# Mutating a nanobody against an ASCH domain protein

The target was an ASCH domain-containing protein from Alphaproteobacteria: MTPEQSSYWQAFCEATGHDRPPEDVFAFGDSPGLADELLALVLADRKKATASHSRWHELGEEPLPRPGDLALVLDGRGKPACIIRTSRVDRHPIKDTTEEFAWAEGEGDRSLSWWMDAHITYWTREAAREGYAFNTGQDAIFHRFDRIWP

The starting binder was a nanobody (VHH): EVQLVESGGGLVQPGGSLRLSCAASGFAIRRYYVSWVRQAPGKGLEWIGRIKTGGDTDYNPSLKSLVTISRDNSKNTLYLQMNSLRAEDTATYYCARSMGPGFDSDDPLIGLAYWGQGTTVTVSS

A model of the two together, with the target as the first chain:
Amino acid sequence: MTPEQSSYWQAFCEATGHDRPPEDVFAFGDSPGLADELLALVLADRKKATASHSRWHELGEEPLPRPGDLALVLDGRGKPACIIRTSRVDRHPIKDTTEEFAWAEGEGDRSLSWWMDAHITYWTREAAREGYAFNTGQDAIFHRFDRIWP
Amino acid sequence: EVQLVESGGGLVQPGGSLRLSCAASGFAIRRYYVSWVRQAPGKGLEWIGRIKTGGDTDYNPSLKSLVTISRDNSKNTLYLQMNSLRAEDTATYYCARSMGPGFDSDDPLIGLAYWGQGTTVTVSS
């Protein structure tokens, strides 16, 4: 964490009695513009879910998020913006994404068709970067959360 | 838990070479842009360069001829090779991970979420 991020986290710890570092420190998306866009939805209490490809968890290289995990969310410039708590984690094929999850993720018009188009685009770009083959029969991690700070 | 641990710093004579290591845990290093950054005593942060998810590297133009960044994905480790070291290369050297898988920022110092504790390099005759 940067000094600014550490100060933000410490203010949260002092206010709540929490005494551990965050389980994750991150920005949504893969660019500053997308990070700011998705963060704005979280701060508006519209975005309460996110999805990530399961590949790196399946390889055993990254841990799964767990209910109760806290994360420090950054804006597109790396400044601390909020803290979220994981409430639910599900894993299933991307093609089986529900209208309820798309609504919870809160992006675009919140429809499943928009969600699917946007996430296929995102994961196709990710797959090209990381050198794997993407298809919607593969699993994603469906991560629900609440903003707990501020 | 995400951790970055730098090593390989120490005292080196001018004209010498040094290879620094950054051992990463809690994430797959190949998924992220990972940077080397240094801070000379009494100075601000200076970005040295980064390795991207595909393996391509970007360097600070003023340092490009002096440094090489590489990684070993099987060891989850990033390296900084420095050559022809000078007194002005005395600094604490950090590795830092980007804010998310494939996260790309125009200002590479702003887009960094996790930092190591650093390793100190002293170049002295």

Residues are numbered sequentially along each chain, not by an antibody scheme. The binder's CDR1 loop faced target W56 and an acidic patch made of E61, E62, E126 and E130. Its CDR3 loop lay along the target's stretch from D24 to A35, and also reached target L74, the loop around R77 and the helical residue R129.

Every structure and binding change described here was predicted by computation, and none was measured.

Step 1. F27N and G102E were tried on the starting design, the initial running best. Binder F27 rested against target E62, while G102 only grazed target D30 and R129. Against the running best, the variant lost on predicted affinity and was dropped. The new E102 formed a salt bridge with target R129 but sat close to the target's acidic D30 and E126, and N27 made little contact. Charge repulsion and the lost aromatic packing may have outweighed the bridge.

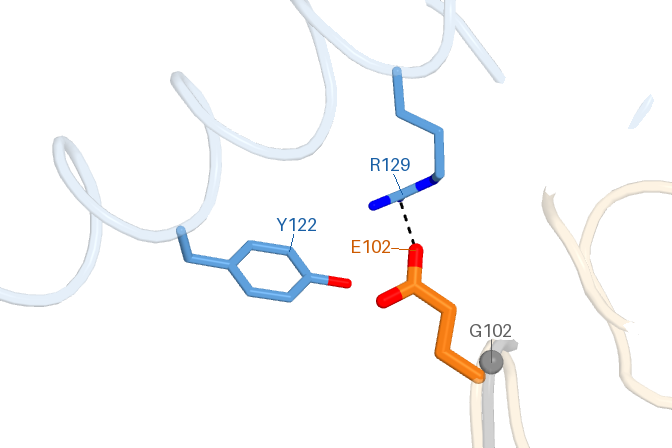
G102E beside target Y122 and R129, with the old side chain in gray, the new one in orange and target residues in blue. In every panel, a dashed line is a polar contact in that particular model; only those that persist from model to model count as bonds in the text.

Step 2. R31H came with I110Y. Binder R31 lay against target W56 and formed salt bridges with E62, E126 and E130, while I110 touched target R77. I'd call the pair a predicted loser for binding, and it was not kept. H31 still met target W56 and hydrogen-bonded to E61 and E130, and Y110 stayed on target R77. A mostly neutral histidine was probably a poor substitute for arginine among so many glutamates.

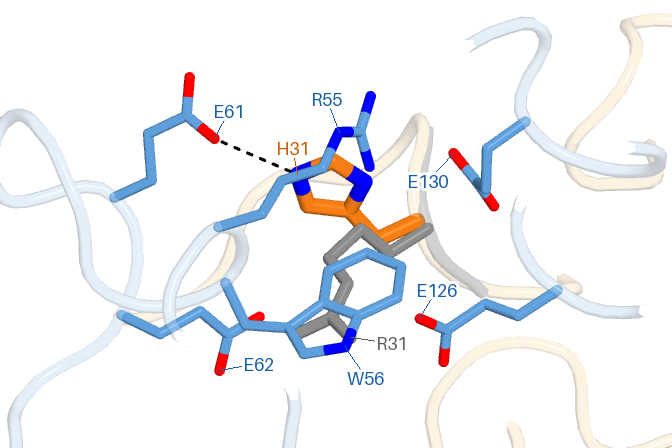
R31H among target R55, W56, E61, E62, E126 and E130.

Step 3. F27N was paired with A113Q, replacing side chains that touched target E62 and V25, respectively. Introducing them gave essentially no shift in computed binding, so the starting design stayed. Q113 leaned on target L74, N27 only brushed target E61 and E62, and binder M99 lost its backbone hydrogen bond to target A27. Small gains and losses may have cancelled.

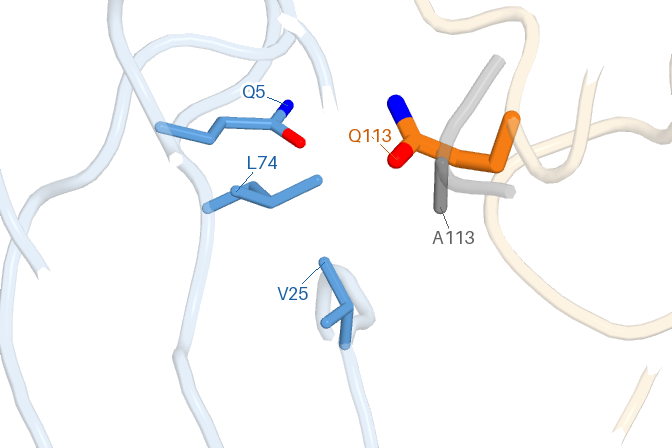
A113Q with target Q5, V25 and L74.

Step 4. F27L and R31P both changed CDR1, where F27 met target E62 and R31 engaged target W56 and the acidic patch. The variant fell behind the running best on modelled affinity and was set aside. P31 kept the contact with target W56 but none of the salt bridges, and L27 scarcely reached target E61. As in step 2, removing the positive charge was a likely cost, and proline may also have constrained the loop.

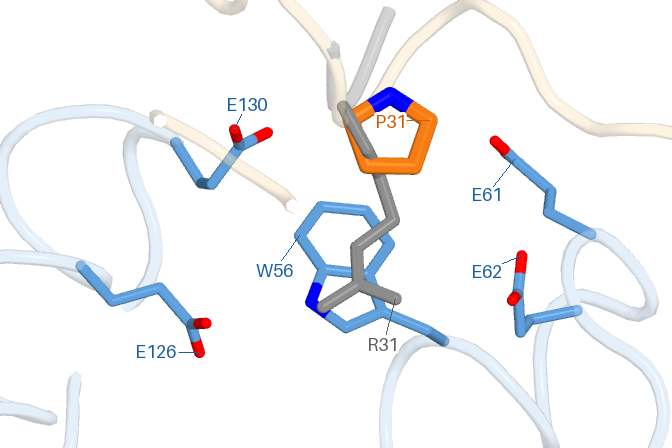
R31P with target W56, E61, E62, E126 and E130.

Step 5. G102M and S105N altered small CDR3 residues at the fringe of the contact, G102 near target D30 and R129 and S105 near target P32. I'd call this a heavy loser for predicted binding, and it was discarded. The variant could not be placed reliably on the target, so there were no contacts to explain the drop.

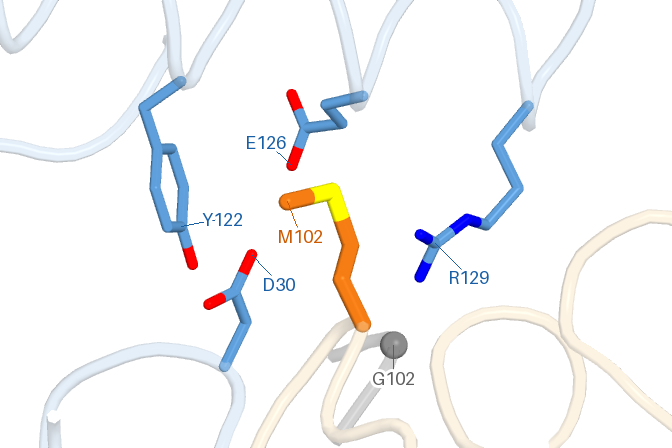
G102M with target D30, Y122, E126 and R129.

Step 6. M99V was combined with D104E. Binder M99 nestled against target A27, L74, G76 and G78 and made a backbone hydrogen bond to A27, while D104 made one to target D30. The mutations brought a decline in predicted binding and were not carried forward. V99 touched target F26, A27 and L74 but no longer reached G76 or G78, and both backbone bonds disappeared. The short, branched valine may have seated CDR3 less well, though E104 could share the blame.

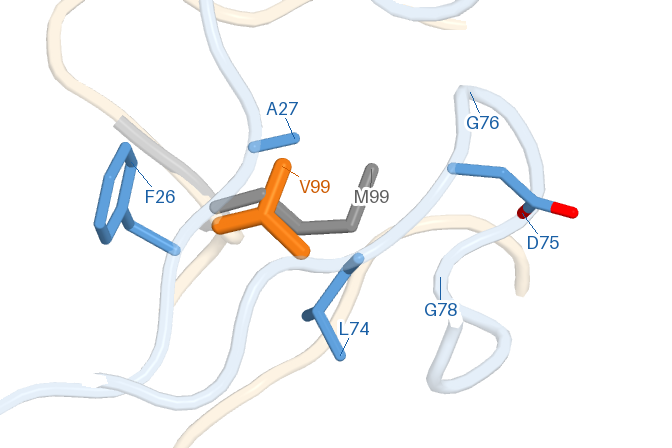
M99V with target F26, A27, L74, D75, G76 and G78.

Step 7. Y32F and R97K were conservative swaps of residues in faint contact, Y32 with target E62 and R97 with target D24 and V25. Against the running best, the variant lost badly on computed affinity and was dropped. No dependable binding arrangement emerged. One or both residues might support the binder's own loop shapes, but their target contacts did not explain the result.

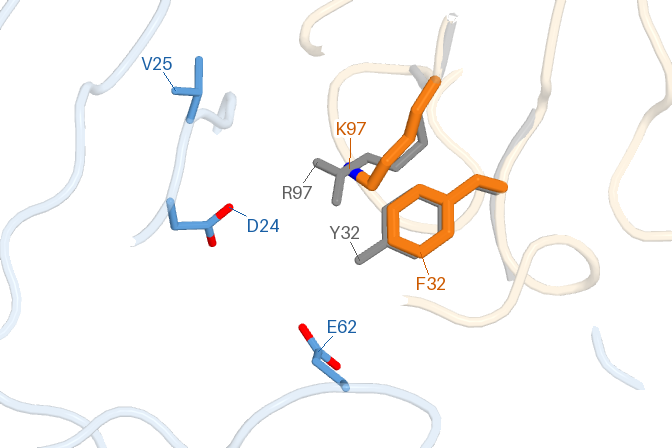
R97K and Y32F with target D24, V25 and E62.

Step 8. F103W came with A113G. Binder F103 sat against target A27, D30, S31, P32 and A35, and A113 against target V25. I'd call the pair a loser for modelled binding by a wide margin, leaving the running best unchanged. The complex was too uncertain to read. Tryptophan may have been too bulky for that niche, or glycine may have loosened the base of CDR3.

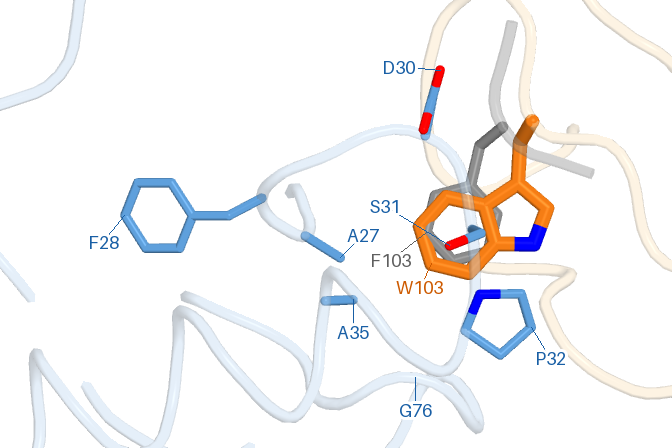
F103W with target A27, F28, D30, S31, P32, A35 and G76.

Step 9. M99T and F103Y changed the hydrophobic residues that shared target A27, with M99 extending toward target L74 and F103 toward target P32. The result was a steep decline in predicted binding, and neither was kept. There was no trustworthy structure to inspect. Both mutations added a hydroxyl where a nonpolar side chain had packed, which could be costly without a hydrogen-bond partner.

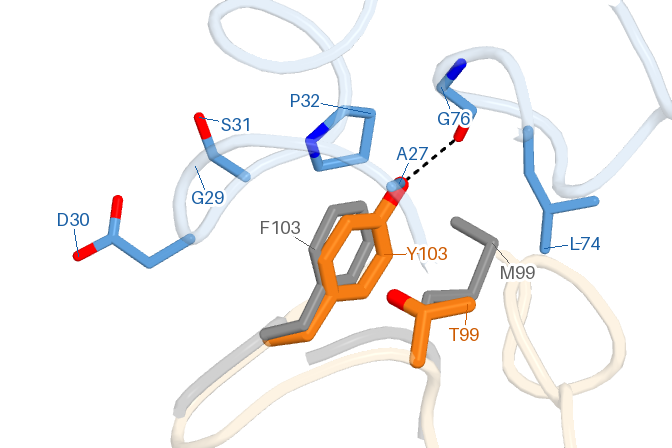
F103Y and M99T with target A27, G29, D30, S31, P32, L74 and G76.

Step 10. G102E and A113Q were tried together, replacing the glycine that grazed target D30 and R129 and the alanine on target V25. The variant won on predicted affinity and became the running best. E102 formed a salt bridge with target R129, still near D30 but without the close approach to E126 seen in step 1. Q113 hydrogen-bonded to target Q5 and lay against V25 and L74. Binder R30 gained a bridge to target E130, while R31 lost its bridges to target E126 and E130. The new polar contacts plausibly drove the gain, but neither mutation had won alongside F27N, so their value seemed to depend on context.

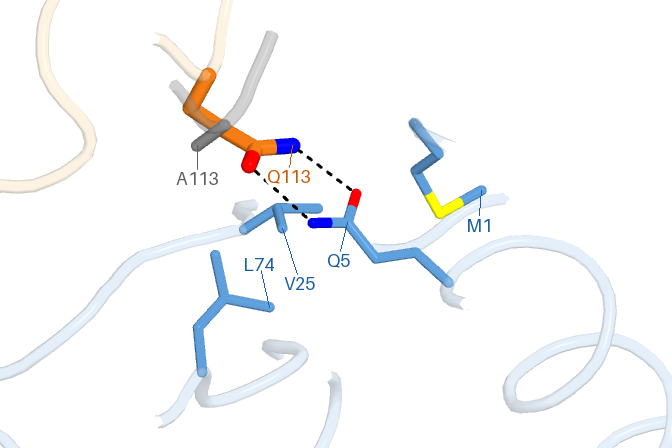
A113Q with target M1, Q5, V25 and L74.

Step 11. G54S in CDR2 and G100S in CDR3 replaced glycines in light contact, G54 with target R129 and E130 and G100 with target A27. I'd call this a predicted winner for binding, and both serines joined the running best. S100 hydrogen-bonded to the backbone of target G29, whereas S54 remained peripheral. Binder T53 settled against target R129, and binder E102 no longer crowded target D30. The new bond and the eased repulsion probably helped, although neither serine was tested alone.

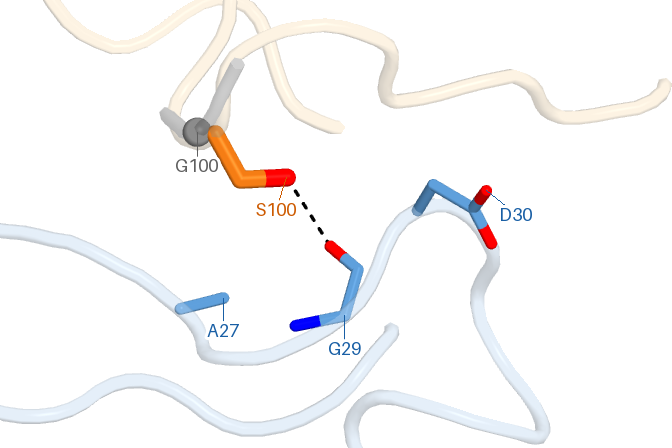
G100S with target A27, G29 and D30.

Step 12. R30V was paired with Y114F. Binder R30 now rested on target W56 and bridged to E61 and E130, while Y114 hydrogen-bonded to target D24 and the V25 backbone. Introducing them produced a large decline in computed binding, so both were rejected. The binder shifted on the target, leaving V30 against target L59 and F114 against target V25. Removing the charge and the hydroxyl likely released polar anchors in both loops.

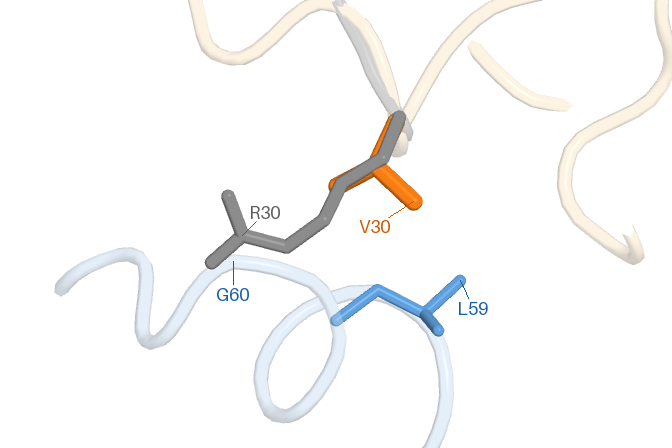
R30V with target L59 and G60, the old binder laid onto the new pose.

Step 13. F27K came with S105E. By this point binder F27 only skimmed target E61 and E62, and S105 touched target P32. Against the running best, the variant lost heavily on modelled affinity and was dropped. K27 made salt bridges with target D24 and E62, but the binder moved, its R30 came away from target W56, and E105 found no stable partner. The new bridges apparently could not repay the disturbed packing.

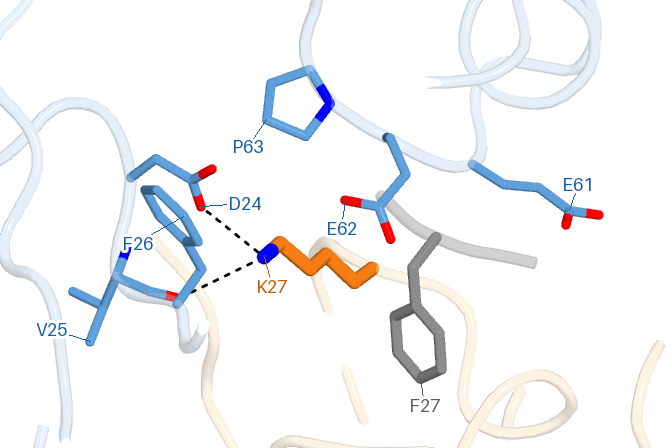
F27K with target D24, V25, F26, E61, E62 and P63.

Step 14. F27N was combined with D107E. Binder F27 still only skimmed target E61 and E62, and D107 had no lasting contact. I'd call the pair a winner for predicted binding, and it became the running best. E107 formed a salt bridge with target R77, plausibly because glutamate reaches one carbon farther than aspartate. N27 stayed marginal, although neighbouring binder A28 gained a backbone hydrogen bond to target E61. Since F27N had also appeared in a loss and a tie, the bridge is the more tempting explanation, but it was not isolated.

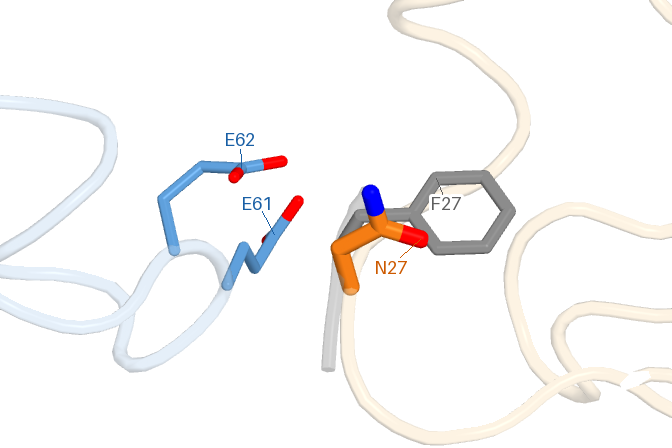
F27N with target E61 and E62.

Step 15. R31F and T53W put aromatic rings into CDR1 and CDR2. Binder R31 lay on target W56 and bridged to E62, while T53 touched target R129. What followed was a sharp decline in predicted binding, and the running best stood. No reliable placement was found for the variant. Losing the arginine's charge would fit steps 2 and 4, and the bulky tryptophan may have added crowding.

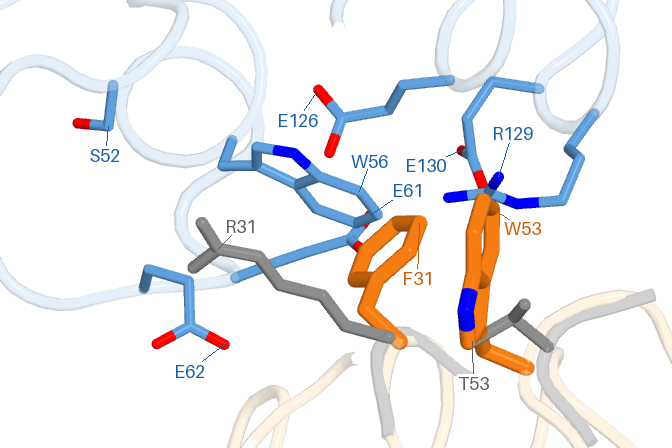
R31F and T53W with target S52, W56, E61, E62, E126, R129 and E130, the variant laid onto the earlier design's pose.

The overall best was the design from step 14, carrying F27N, G54S, G100S, G102E, D107E and A113Q. It was predicted to bind far better than the start, with a confidently modelled interface.

Its sequence was: EVQLVESGGGLVQPGGSLRLSCAASGNAIRRYYVSWVRQAPGKGLEWIGRIKTSGDTDYNPSLKSLVTISRDNSKNTLYLQMNSLRAEDTATYYCARSMSPEFDSDEPLIGLQYWGQGTTVTVSS

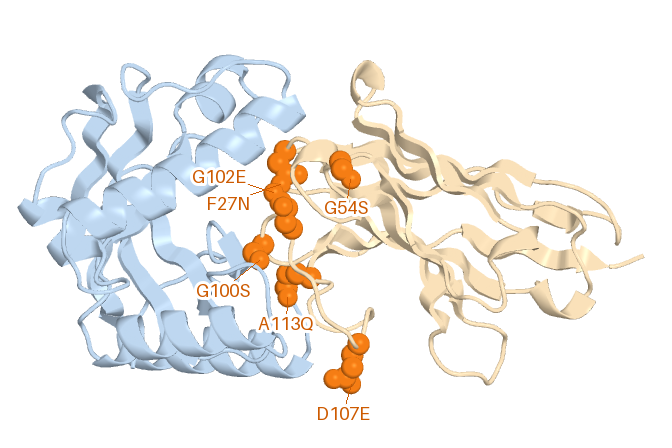
The whole final complex, with the target in pale blue, the binder in pale orange and side chains that differ from the start as orange spheres.

For this target, the predictions favored a CDR1 with arginines at binder positions 30 and 31, able to lie against target W56 while pairing with the surrounding glutamates. In CDR3 they favored keeping the long, nonpolar M99 against target A27 and L74, the plain aromatic F103 beside target P32, and the hydrogen-bonding Y114 at target D24 and V25. Backbone hydrogen bonds from binder M99 and D104 completed that core.

Around the core, predicted gains came with polar side chains that reached a specific partner: glutamates at binder 102 and 107 for target R129 and R77, glutamine at binder 113 for target Q5, and serine at binder 100 for the backbone of target G29.

The predictions disfavored variants that removed a CDR1 arginine, shortened binder M99, enlarged F103 or put bulky hydrophobic residues at binder 53 or 102. Even lightly touching binder residues such as Y32, R97 and S105 were risky to change. Because the mutations always came in pairs, each single-position preference remains an inference.